# Reshaping a minibinder against a bacterial YdhG-like protein

The target was a bacterial YdhG-like domain-containing protein, and the binder was a helical miniprotein of 87 residues.

Target sequence: MKIDNPQVKQVFDRYPANIRKRLLRLRALIFEMAHAKGVGPLTETLKWGQPSYLTEQTKAGSTIRIDATSQPGQVAIYFICHTNLVARFRREFPDTLSYDGNRAILIDRLDEIDEPALAQCLAMALTYKVAPNS

Starting binder: PNIEAMTKAERRVYIRKLMKELRIKLALFVKLVNAYLNAHPVMARVLELLDVIDDNRDVLTKEEFKLFQEYAKIFVKYREKLKAQEQ

Folding the sequences together gives this model.
Amino acid sequence: MKIDNPQVKQVFDRYPANIRKRLLRLRALIFEMAHAKGVGPLTETLKWGQPSYLTEQTKAGSTIRIDATSQPGQVAIYFICHTNLVARFRREFPDTLSYDGNRAILIDRLDEIDEPALAQCLAMALTYKVAPNS
Amino acid sequence: PNIEAMTKAERRVYIRKLMKELRIKLALFVKLVNAYLNAHPVMARVLELLDVIDDNRDVLTKEEFKLFQEYAKIFVKYREKLKAQEQ
């Protein structure tokens, strides 16, 4: 899927190849879930230098960010820490996903991307403002 | 205890408190980066503050939002400097 925002494209181009491949897969999953839940179109932009995905038109969800972390090979999906999203993820997926506090899902260098679990987490974030709390 | 339960007036008070914390934590982040000290815990807090304040920008005046944008520019600059130091 093409990155239309040139500033976001530049950030992706600057990642090391293995990191970029993993982040592009996370990006694809974010767009797939936005389509599946009918919350689009997404705005793809940079927030704080990081690729960010917003439901600006529908206002259905909460902002999702992705980036490499300072740990070699690790990527992360970031959520706004004052939402209850990461707490909900931890309850639903206590053993299959790794987390950082109330702000992130972490995917270590050797971990495979657990797409079914992540798809559910992304769908929760993308519908955060219109879905009932669970 | 959660921002979603707050009125707009309550959110404005809380977000202004977070703007004050952002100023303090950003200054510390800059100092740690320039001193080649571990800035990652403070960086994580600055990122949280930026997200929450941005998500609630509707309670800021135009002047407060301009100040927030200047803080964000400083953060991005020093996050890039930190990344360069660690390579």

Every structure and binding outcome here was computed, and none has been backed by an experiment.

The site included two aromatic target residues, Trp48 in a loop and His82 in a helix. In the starting model, Trp48 was surrounded by the binder's Leu47, Leu50, Asp51 and Asp54 from helix 2, and Phe68, Ala72, Phe75 and Val76 from helix 3. His82 met the binder's Ile3, Tyr14 and Val52. Nearby, the target's strands offered the charged side chains of Lys47, Arg65 and Asp67.

Each mutant was built on the best design so far, the current lead, and compared with it. The starting binder held that place first.

## 1. Leu50Phe + Asp55Glu + Val76Leu

The predicted consequence of Leu50Phe + Asp55Glu + Val76Leu was preserved binding. The larger hydrophobic side chains at binder positions 50 and 76 still rested against the target's Trp48. Glu55 kept the old contact with target Ile80 and added a hydrogen bond to Thr63, while binder Arg79 gained one to the backbone of Trp48. The additions brought no clear advantage, so the starting binder stayed.

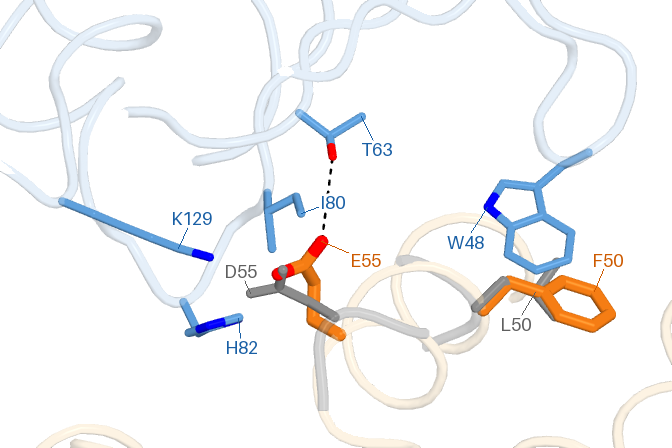
Asp55Glu and Leu50Phe near target Trp48, Thr63 and Ile80, with old side chains in gray, new ones in orange and target residues in blue. Each close-up shows one of several predicted models, with close polar atoms joined by dashes; the description keeps to bonds found in a majority of the models.

## 2. Glu48Val + Val52Leu + Val76His

The computed binding verdict on Glu48Val + Val52Leu + Val76His was much worse, and the binder could no longer be placed reliably. Its Glu48 had lain against target Cys81 and Arg103, Val52 against His82, and Val76 against Trp48. Losing an acid near an arginine, crowding His82 or putting a polar ring beside Trp48 could each have contributed.

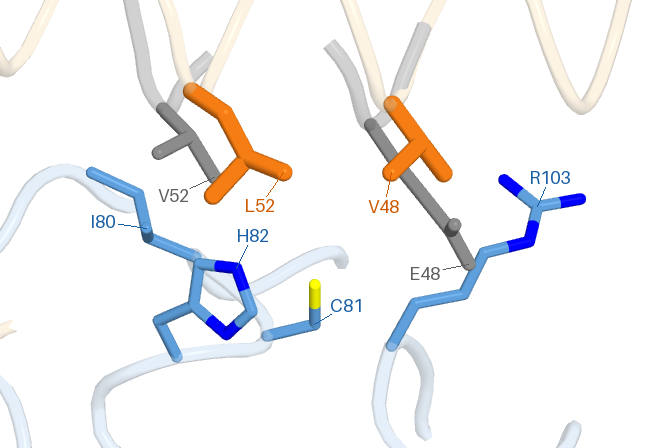
Val52Leu and Glu48Val with target Ile80, Cys81, His82 and Arg103.

## 3. Leu50Trp + Asp54Val + Glu86Asn

The thing to know about Leu50Trp + Asp54Val + Glu86Asn is that it greatly weakened the predicted interaction, leaving the binder's placement uncertain. Valine could not replace the salt bridge from binder Asp54 to target Lys47, and tryptophan may have been too bulky beside target Trp48, where phenylalanine had fitted. Binder Glu86 had no consistent contact to lose.

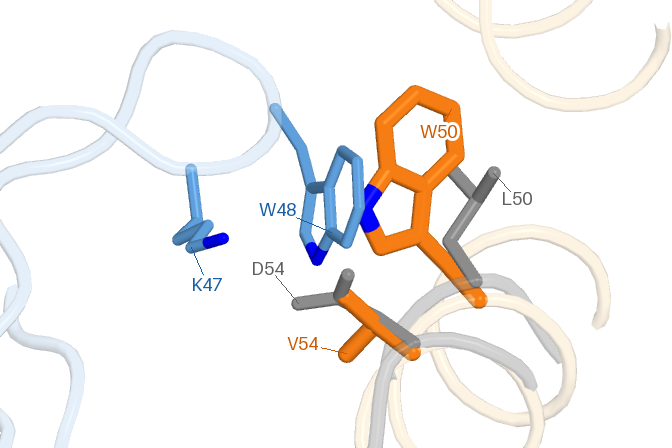
Asp54Val and Leu50Trp near target Lys47 and Trp48, with the mutant laid onto the earlier design's pose.

## 4. Leu47Phe

Leu47Phe made predicted binding far weaker. Leu47, in binder helix 2, had leaned on the target's Trp48, and with phenylalanine there the model found no dependable arrangement of the complex. A rigid ring may have been hard to accommodate in this version of the binder, though no new contacts were available to show why.

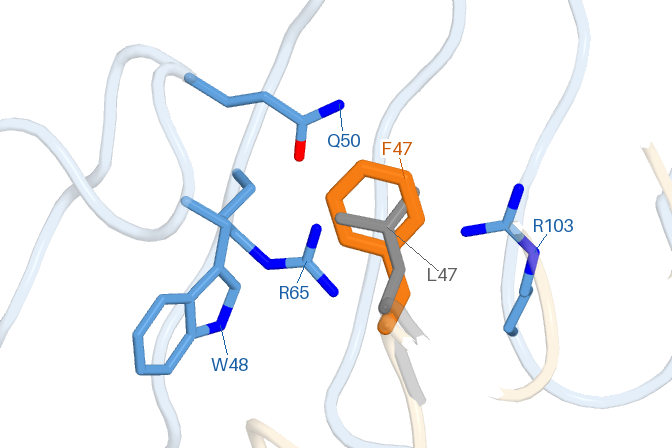
Leu47Phe with target Trp48, Gln50, Arg65 and Arg103.

## 5. Arg79Lys

Arg79Lys had little consequence for modelled binding. Lysine, on binder helix 3, formed the same salt bridge to the target's Asp67 that arginine had. A positive charge on a long side chain appeared to be enough here, but the replacement offered no clear gain and was not kept.

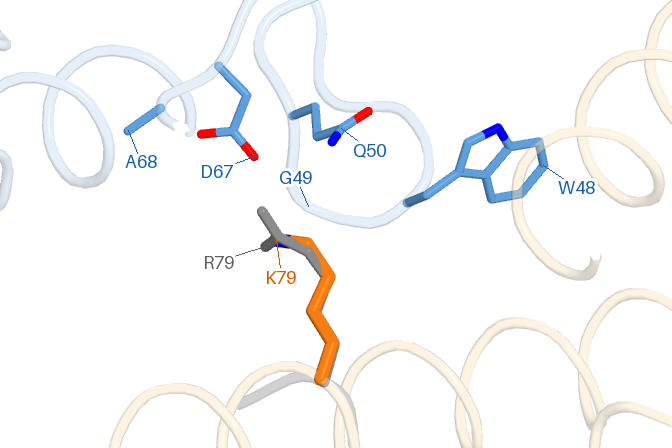
Arg79Lys with target Asp67 and nearby Trp48, Gly49 and Gln50.

## 6. Asp54Glu

For Asp54Glu, the predicted verdict was steady. The longer acid kept both the salt bridge to target Lys47 and the contact with Trp48, and it also lay along the lysine. Elsewhere, binder Glu48 lost touch with target Cys81. Either acid seemed to suit position 54, and the current lead was unchanged.

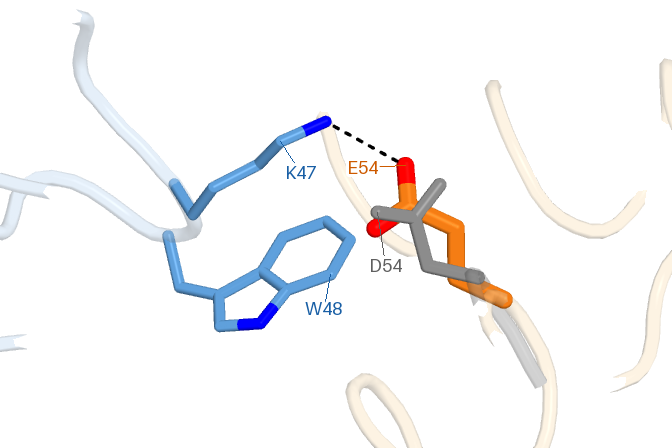
Asp54Glu beside target Lys47 and Trp48.

## 7. Asp51Gln + Phe68Thr + Glu86Asp

What stood out about Asp51Gln + Phe68Thr + Glu86Asp was a sharply weaker predicted interaction, with no trustworthy binding geometry. Binder Asp51 had hydrogen-bonded to target Trp48, paired with Arg65 and touched Ile80. Neutral glutamine could not form that salt bridge, and threonine offered Trp48 far less surface than binder Phe68. Either loss seemed a likelier cause than the change at position 86, outside the interface.

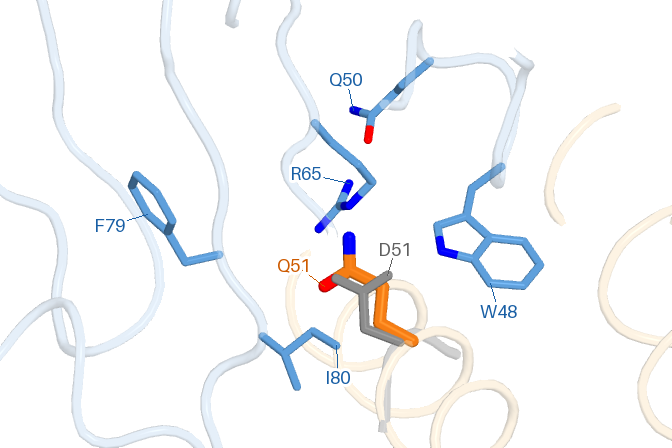
Asp51Gln near target Trp48, Arg65 and Ile80, with the mutant overlaid on the earlier design's pose.

## 8. Glu4Leu + Tyr14Phe + Phe68Ile

Glu4Leu + Tyr14Phe + Phe68Ile made computed binding weaker. Binder Leu4 and Phe14 still touched target Tyr128 and His82, respectively, but lacked the polar groups that had hydrogen-bonded to them. Ile68 no longer held contact with target Trp48, and the salt bridge from binder Glu80 to target Arg14 disappeared too. The cost may have been spread over these losses.

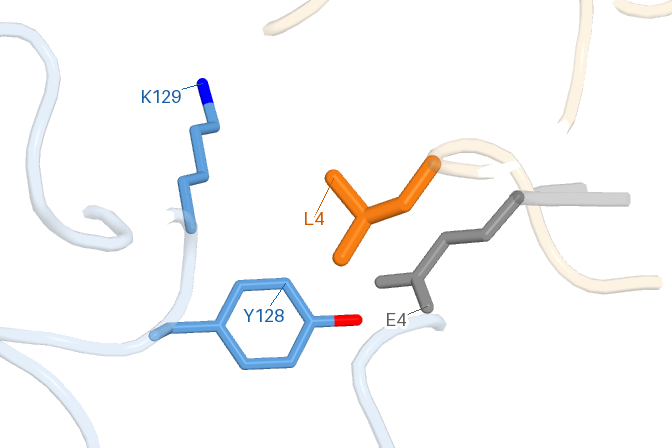
Glu4Leu beside target Tyr128 and Lys129.

## 9. Phe68Asn + Phe75Tyr + Arg79Tyr

The consequence of Phe68Asn + Phe75Tyr + Arg79Tyr was a large drop in predicted binding, and the complex became poorly defined. Both binder phenylalanines had bordered target Trp48, so the replacements made its surroundings more polar. Tyrosine at 79 also removed the charge that had paired with target Asp67. The effects could not be separated.

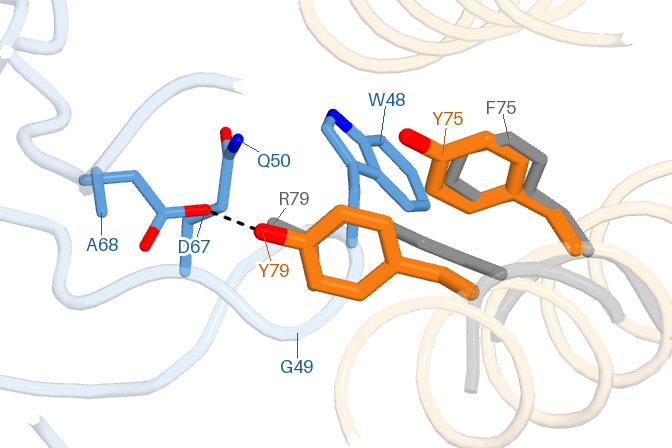
Arg79Tyr and Phe75Tyr with target Trp48, Gln50 and Asp67.

## 10. Tyr14Thr + His40Tyr + Val52Asn

The verdict on Tyr14Thr + His40Tyr + Val52Asn was far worse predicted binding, without a convincing docked position. Binder Tyr14 and Val52 had both cradled target His82, while His40 had touched Ser70. Threonine probably fell short of the tyrosine's reach, and asparagine replaced a nonpolar surface, so this mutant may have stripped support from His82.

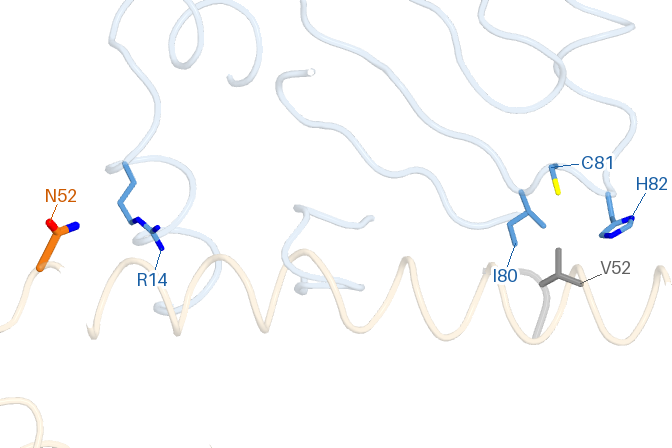
Val52Asn near target Ile80, Cys81 and His82, with the mutant placed on the earlier design's pose.

## 11. Tyr14Val + Arg79Asp + Glu86Lys

The main point about Tyr14Val + Arg79Asp + Glu86Lys is that it badly weakened the modelled interaction, and the binder found no clear seat. Valine lacked the ring and hydroxyl with which binder Tyr14 had engaged target His82. Aspartate at 79 probably turned attraction to target Asp67 into repulsion. Position 86 had made no lasting contact.

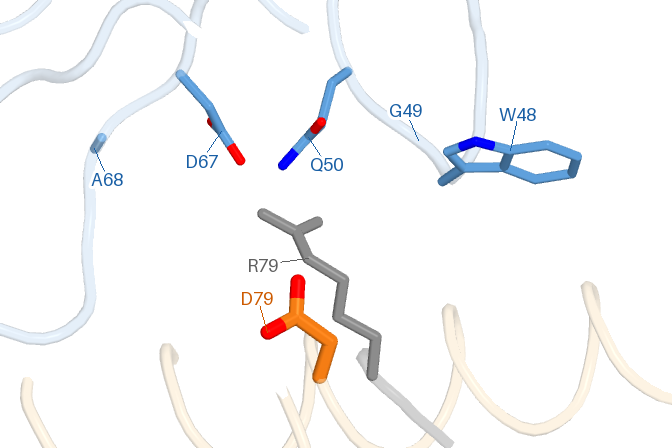
Arg79Asp with target Asp67, Ala68 and Trp48.

## 12. Asp55Glu

Asp55Glu on its own made predicted binding essentially no different. Binder residue 55 traded its contact with target Ile80 for one with His82, without the hydrogen bond to Thr63 seen in mutant 1. The longer side chain appeared to have more than one place to settle. The starting binder remained the current lead.

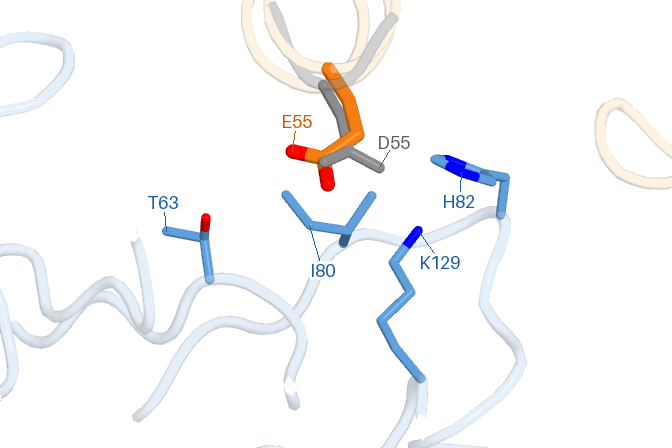
Asp55Glu among target Thr63, Ile80, His82 and Lys129.

## 13. Leu37Lys

The predicted consequence of Leu37Lys was strengthened binding. Position 37 sat in a binder loop, and neither leucine nor lysine held a consistent contact with the target, so direct contacts did not explain the gain. Lysine may have suited the loop better, since it tolerates water more readily than leucine. This mutant became the current lead, and Lys37 was carried forward.

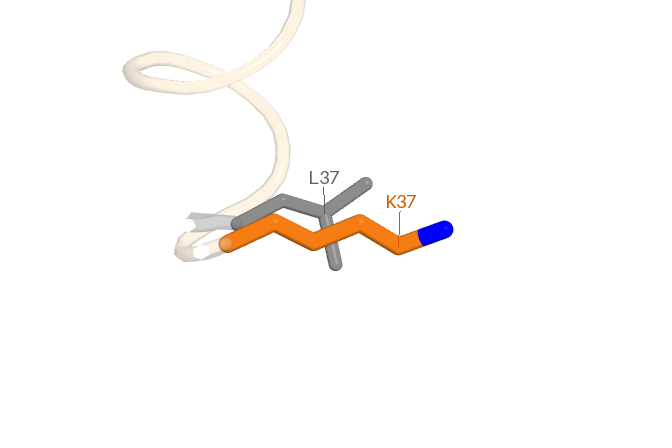
Leu37Lys, with no target residue close enough to be drawn.

## 14. Phe68Trp

The modelled verdict on Phe68Trp was much worse. The larger ring still touched target Trp48, but binder Asp55 lost the hydrogen bond and packing it had made with target His82 in the current lead. Extra bulk on helix 3 may have shifted the fit elsewhere along the interface. Phenylalanine stayed.

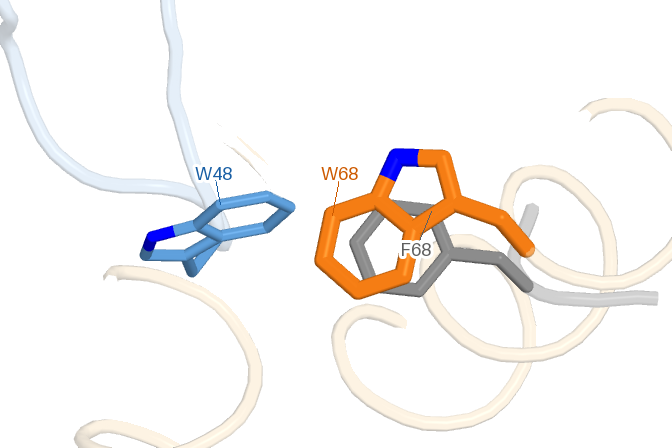
Phe68Trp beside target Trp48.

## 15. Ile3Tyr + Val52Ser + Val76Ser

The thing to note about Ile3Tyr + Val52Ser + Val76Ser is that it weakened the predicted interaction. Binder Tyr3 kept the contact with target His82, but Ser52 only grazed His82 and Ile80, and Ser76 fell away from Trp48. Binder Asp51 gained packing against target Arg65, and Arg79 a hydrogen bond to the Trp48 backbone. These apparently did not make up for the lost valine surfaces.

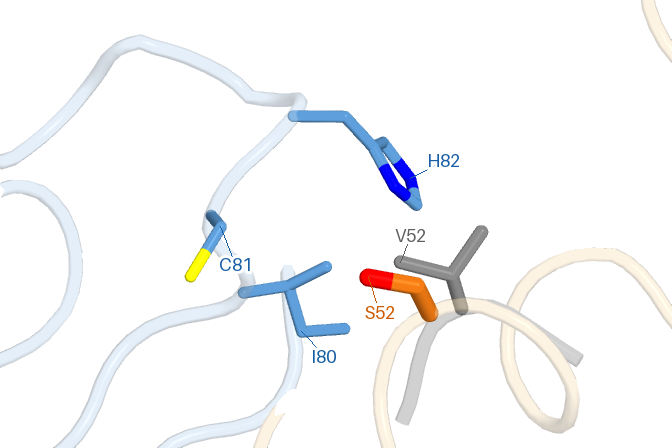
Val52Ser with target Ile80, Cys81 and His82.

## 16. Ala44Ser + Asp51Lys + Ala72Ser

Ala44Ser + Asp51Lys + Ala72Ser made expected binding far weaker and left the binding mode unresolved. Binder Ala44 had only brushed target Arg103, while Ala72 had sat against Trp48. The likeliest problem was Lys51, which put a positive charge where aspartate had paired with target Arg65 and accepted a hydrogen bond from Trp48. The serines could also have contributed.

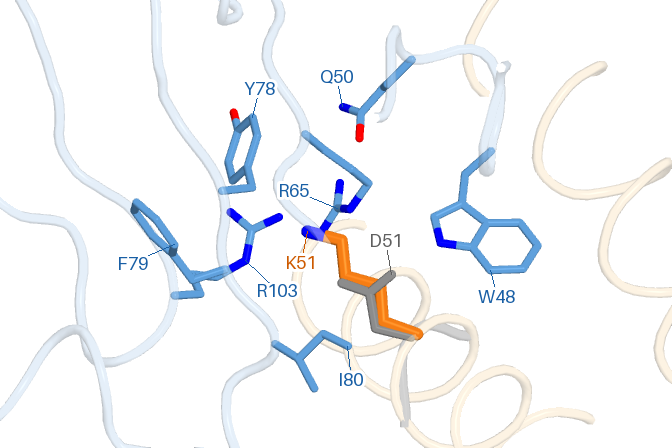
Asp51Lys near target Trp48, Arg65 and Ile80, with the mutant superimposed on the earlier design's pose.

## 17. Lys25Gln + Leu47Phe + Asp55Glu

The consequence of Lys25Gln + Leu47Phe + Asp55Glu was stronger predicted binding. Binder Phe47 kept leucine's contact with target Trp48 and extended to Gln50. Glu55 gave up target His82, stayed against Ile80 and hydrogen-bonded to Thr63, while binder Tyr14 regained its hydrogen bond to His82. Position 25, in helix 1, was clear of the target before and after.

On the starting binder, Leu47Phe alone had been strongly unfavorable in the predictions and Asp55Glu alone had been neutral. Here they were together, alongside Gln25 and Lys37, so the gain probably depended on context and could not be credited to one replacement. All three were kept in the new current lead.

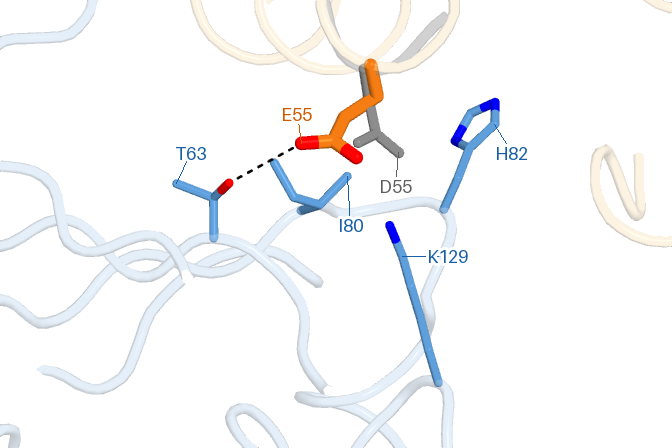
Asp55Glu with target Thr63, Ile80, His82 and Lys129.

## 18. Phe47Gly + Asp54Gly + Phe75Tyr

For Phe47Gly + Asp54Gly + Phe75Tyr, the computed verdict was far worse, with no reliable placement on the target. The glycines removed the ring that had met target Trp48 and Gln50 and the acid that had paired with Lys47. Their flexibility may also have loosened binder helix 2. Binder Phe75 had been only lightly touching Trp48 in the current lead, which stayed in place.

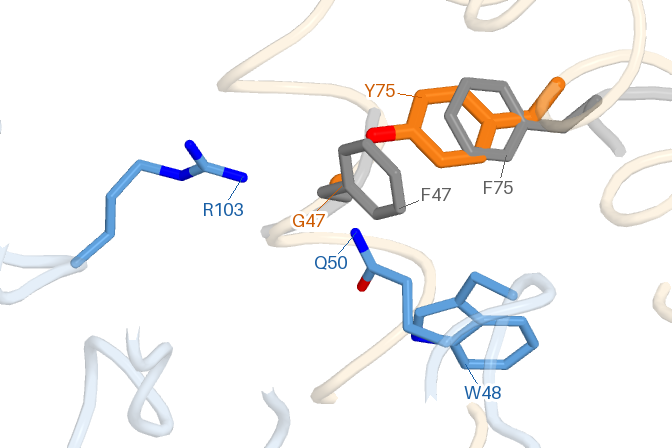
Phe47Gly and Phe75Tyr with target Trp48, Gln50 and Arg103.

## What this target wants from a binder

The best design was mutant 17, which differed from the start by Lys25Gln + Leu37Lys + Leu47Phe + Asp55Glu. Its interface was modelled with confidence, and its predicted binding was far better than that of the starting binder.

Final binder: PNIEAMTKAERRVYIRKLMKELRIQLALFVKLVNAYKNAHPVMARVFELLDVIDENRDVLTKEEFKLFQEYAKIFVKYREKLKAQEQ

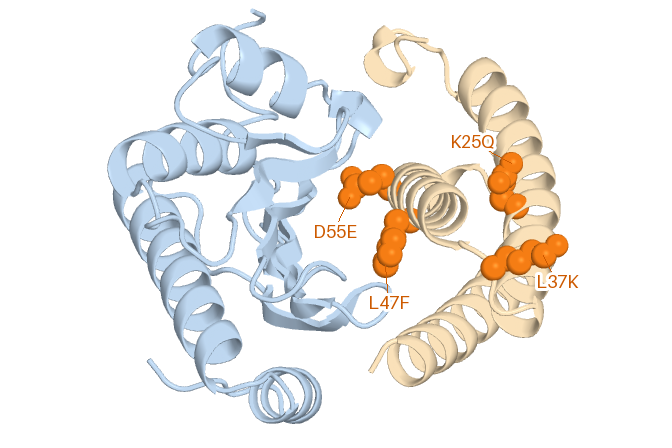
The final complex, with the target in pale blue, the binder in pale orange and the side chains that differ from the start as orange spheres.

The predictions favored a close-fitting hydrophobic enclosure for the target's Trp48, built from binder positions 47, 50, 68, 72 and 76. Size mattered: phenylalanine suited position 68 where tryptophan did not, and Phe47 helped make up the best design despite faring poorly alone. Around the target's His82, the favored arrangement kept binder Ile3, Tyr14 and Val52, with binder Glu4 hydrogen-bonding to target Tyr128.

They also favored complementary charges, with binder Asp51 facing target Arg65, either acid at 54 facing Lys47, and arginine or lysine at 79 facing Asp67. In the best design, binder Glu48 lay against target Cys81 and Arg103, and Glu55 reached Thr63. Lysine was preferred to leucine at binder position 37, away from the interface.

The changes to avoid, by these predictions, were removing or reversing the paired charges, enlarging Phe68, and putting small or polar side chains in place of the hydrophobic ones around target Trp48 and His82. Apart from Phe68Trp, those warnings came from mutants with several replacements, so they apply more firmly to the overall pattern than to any single position.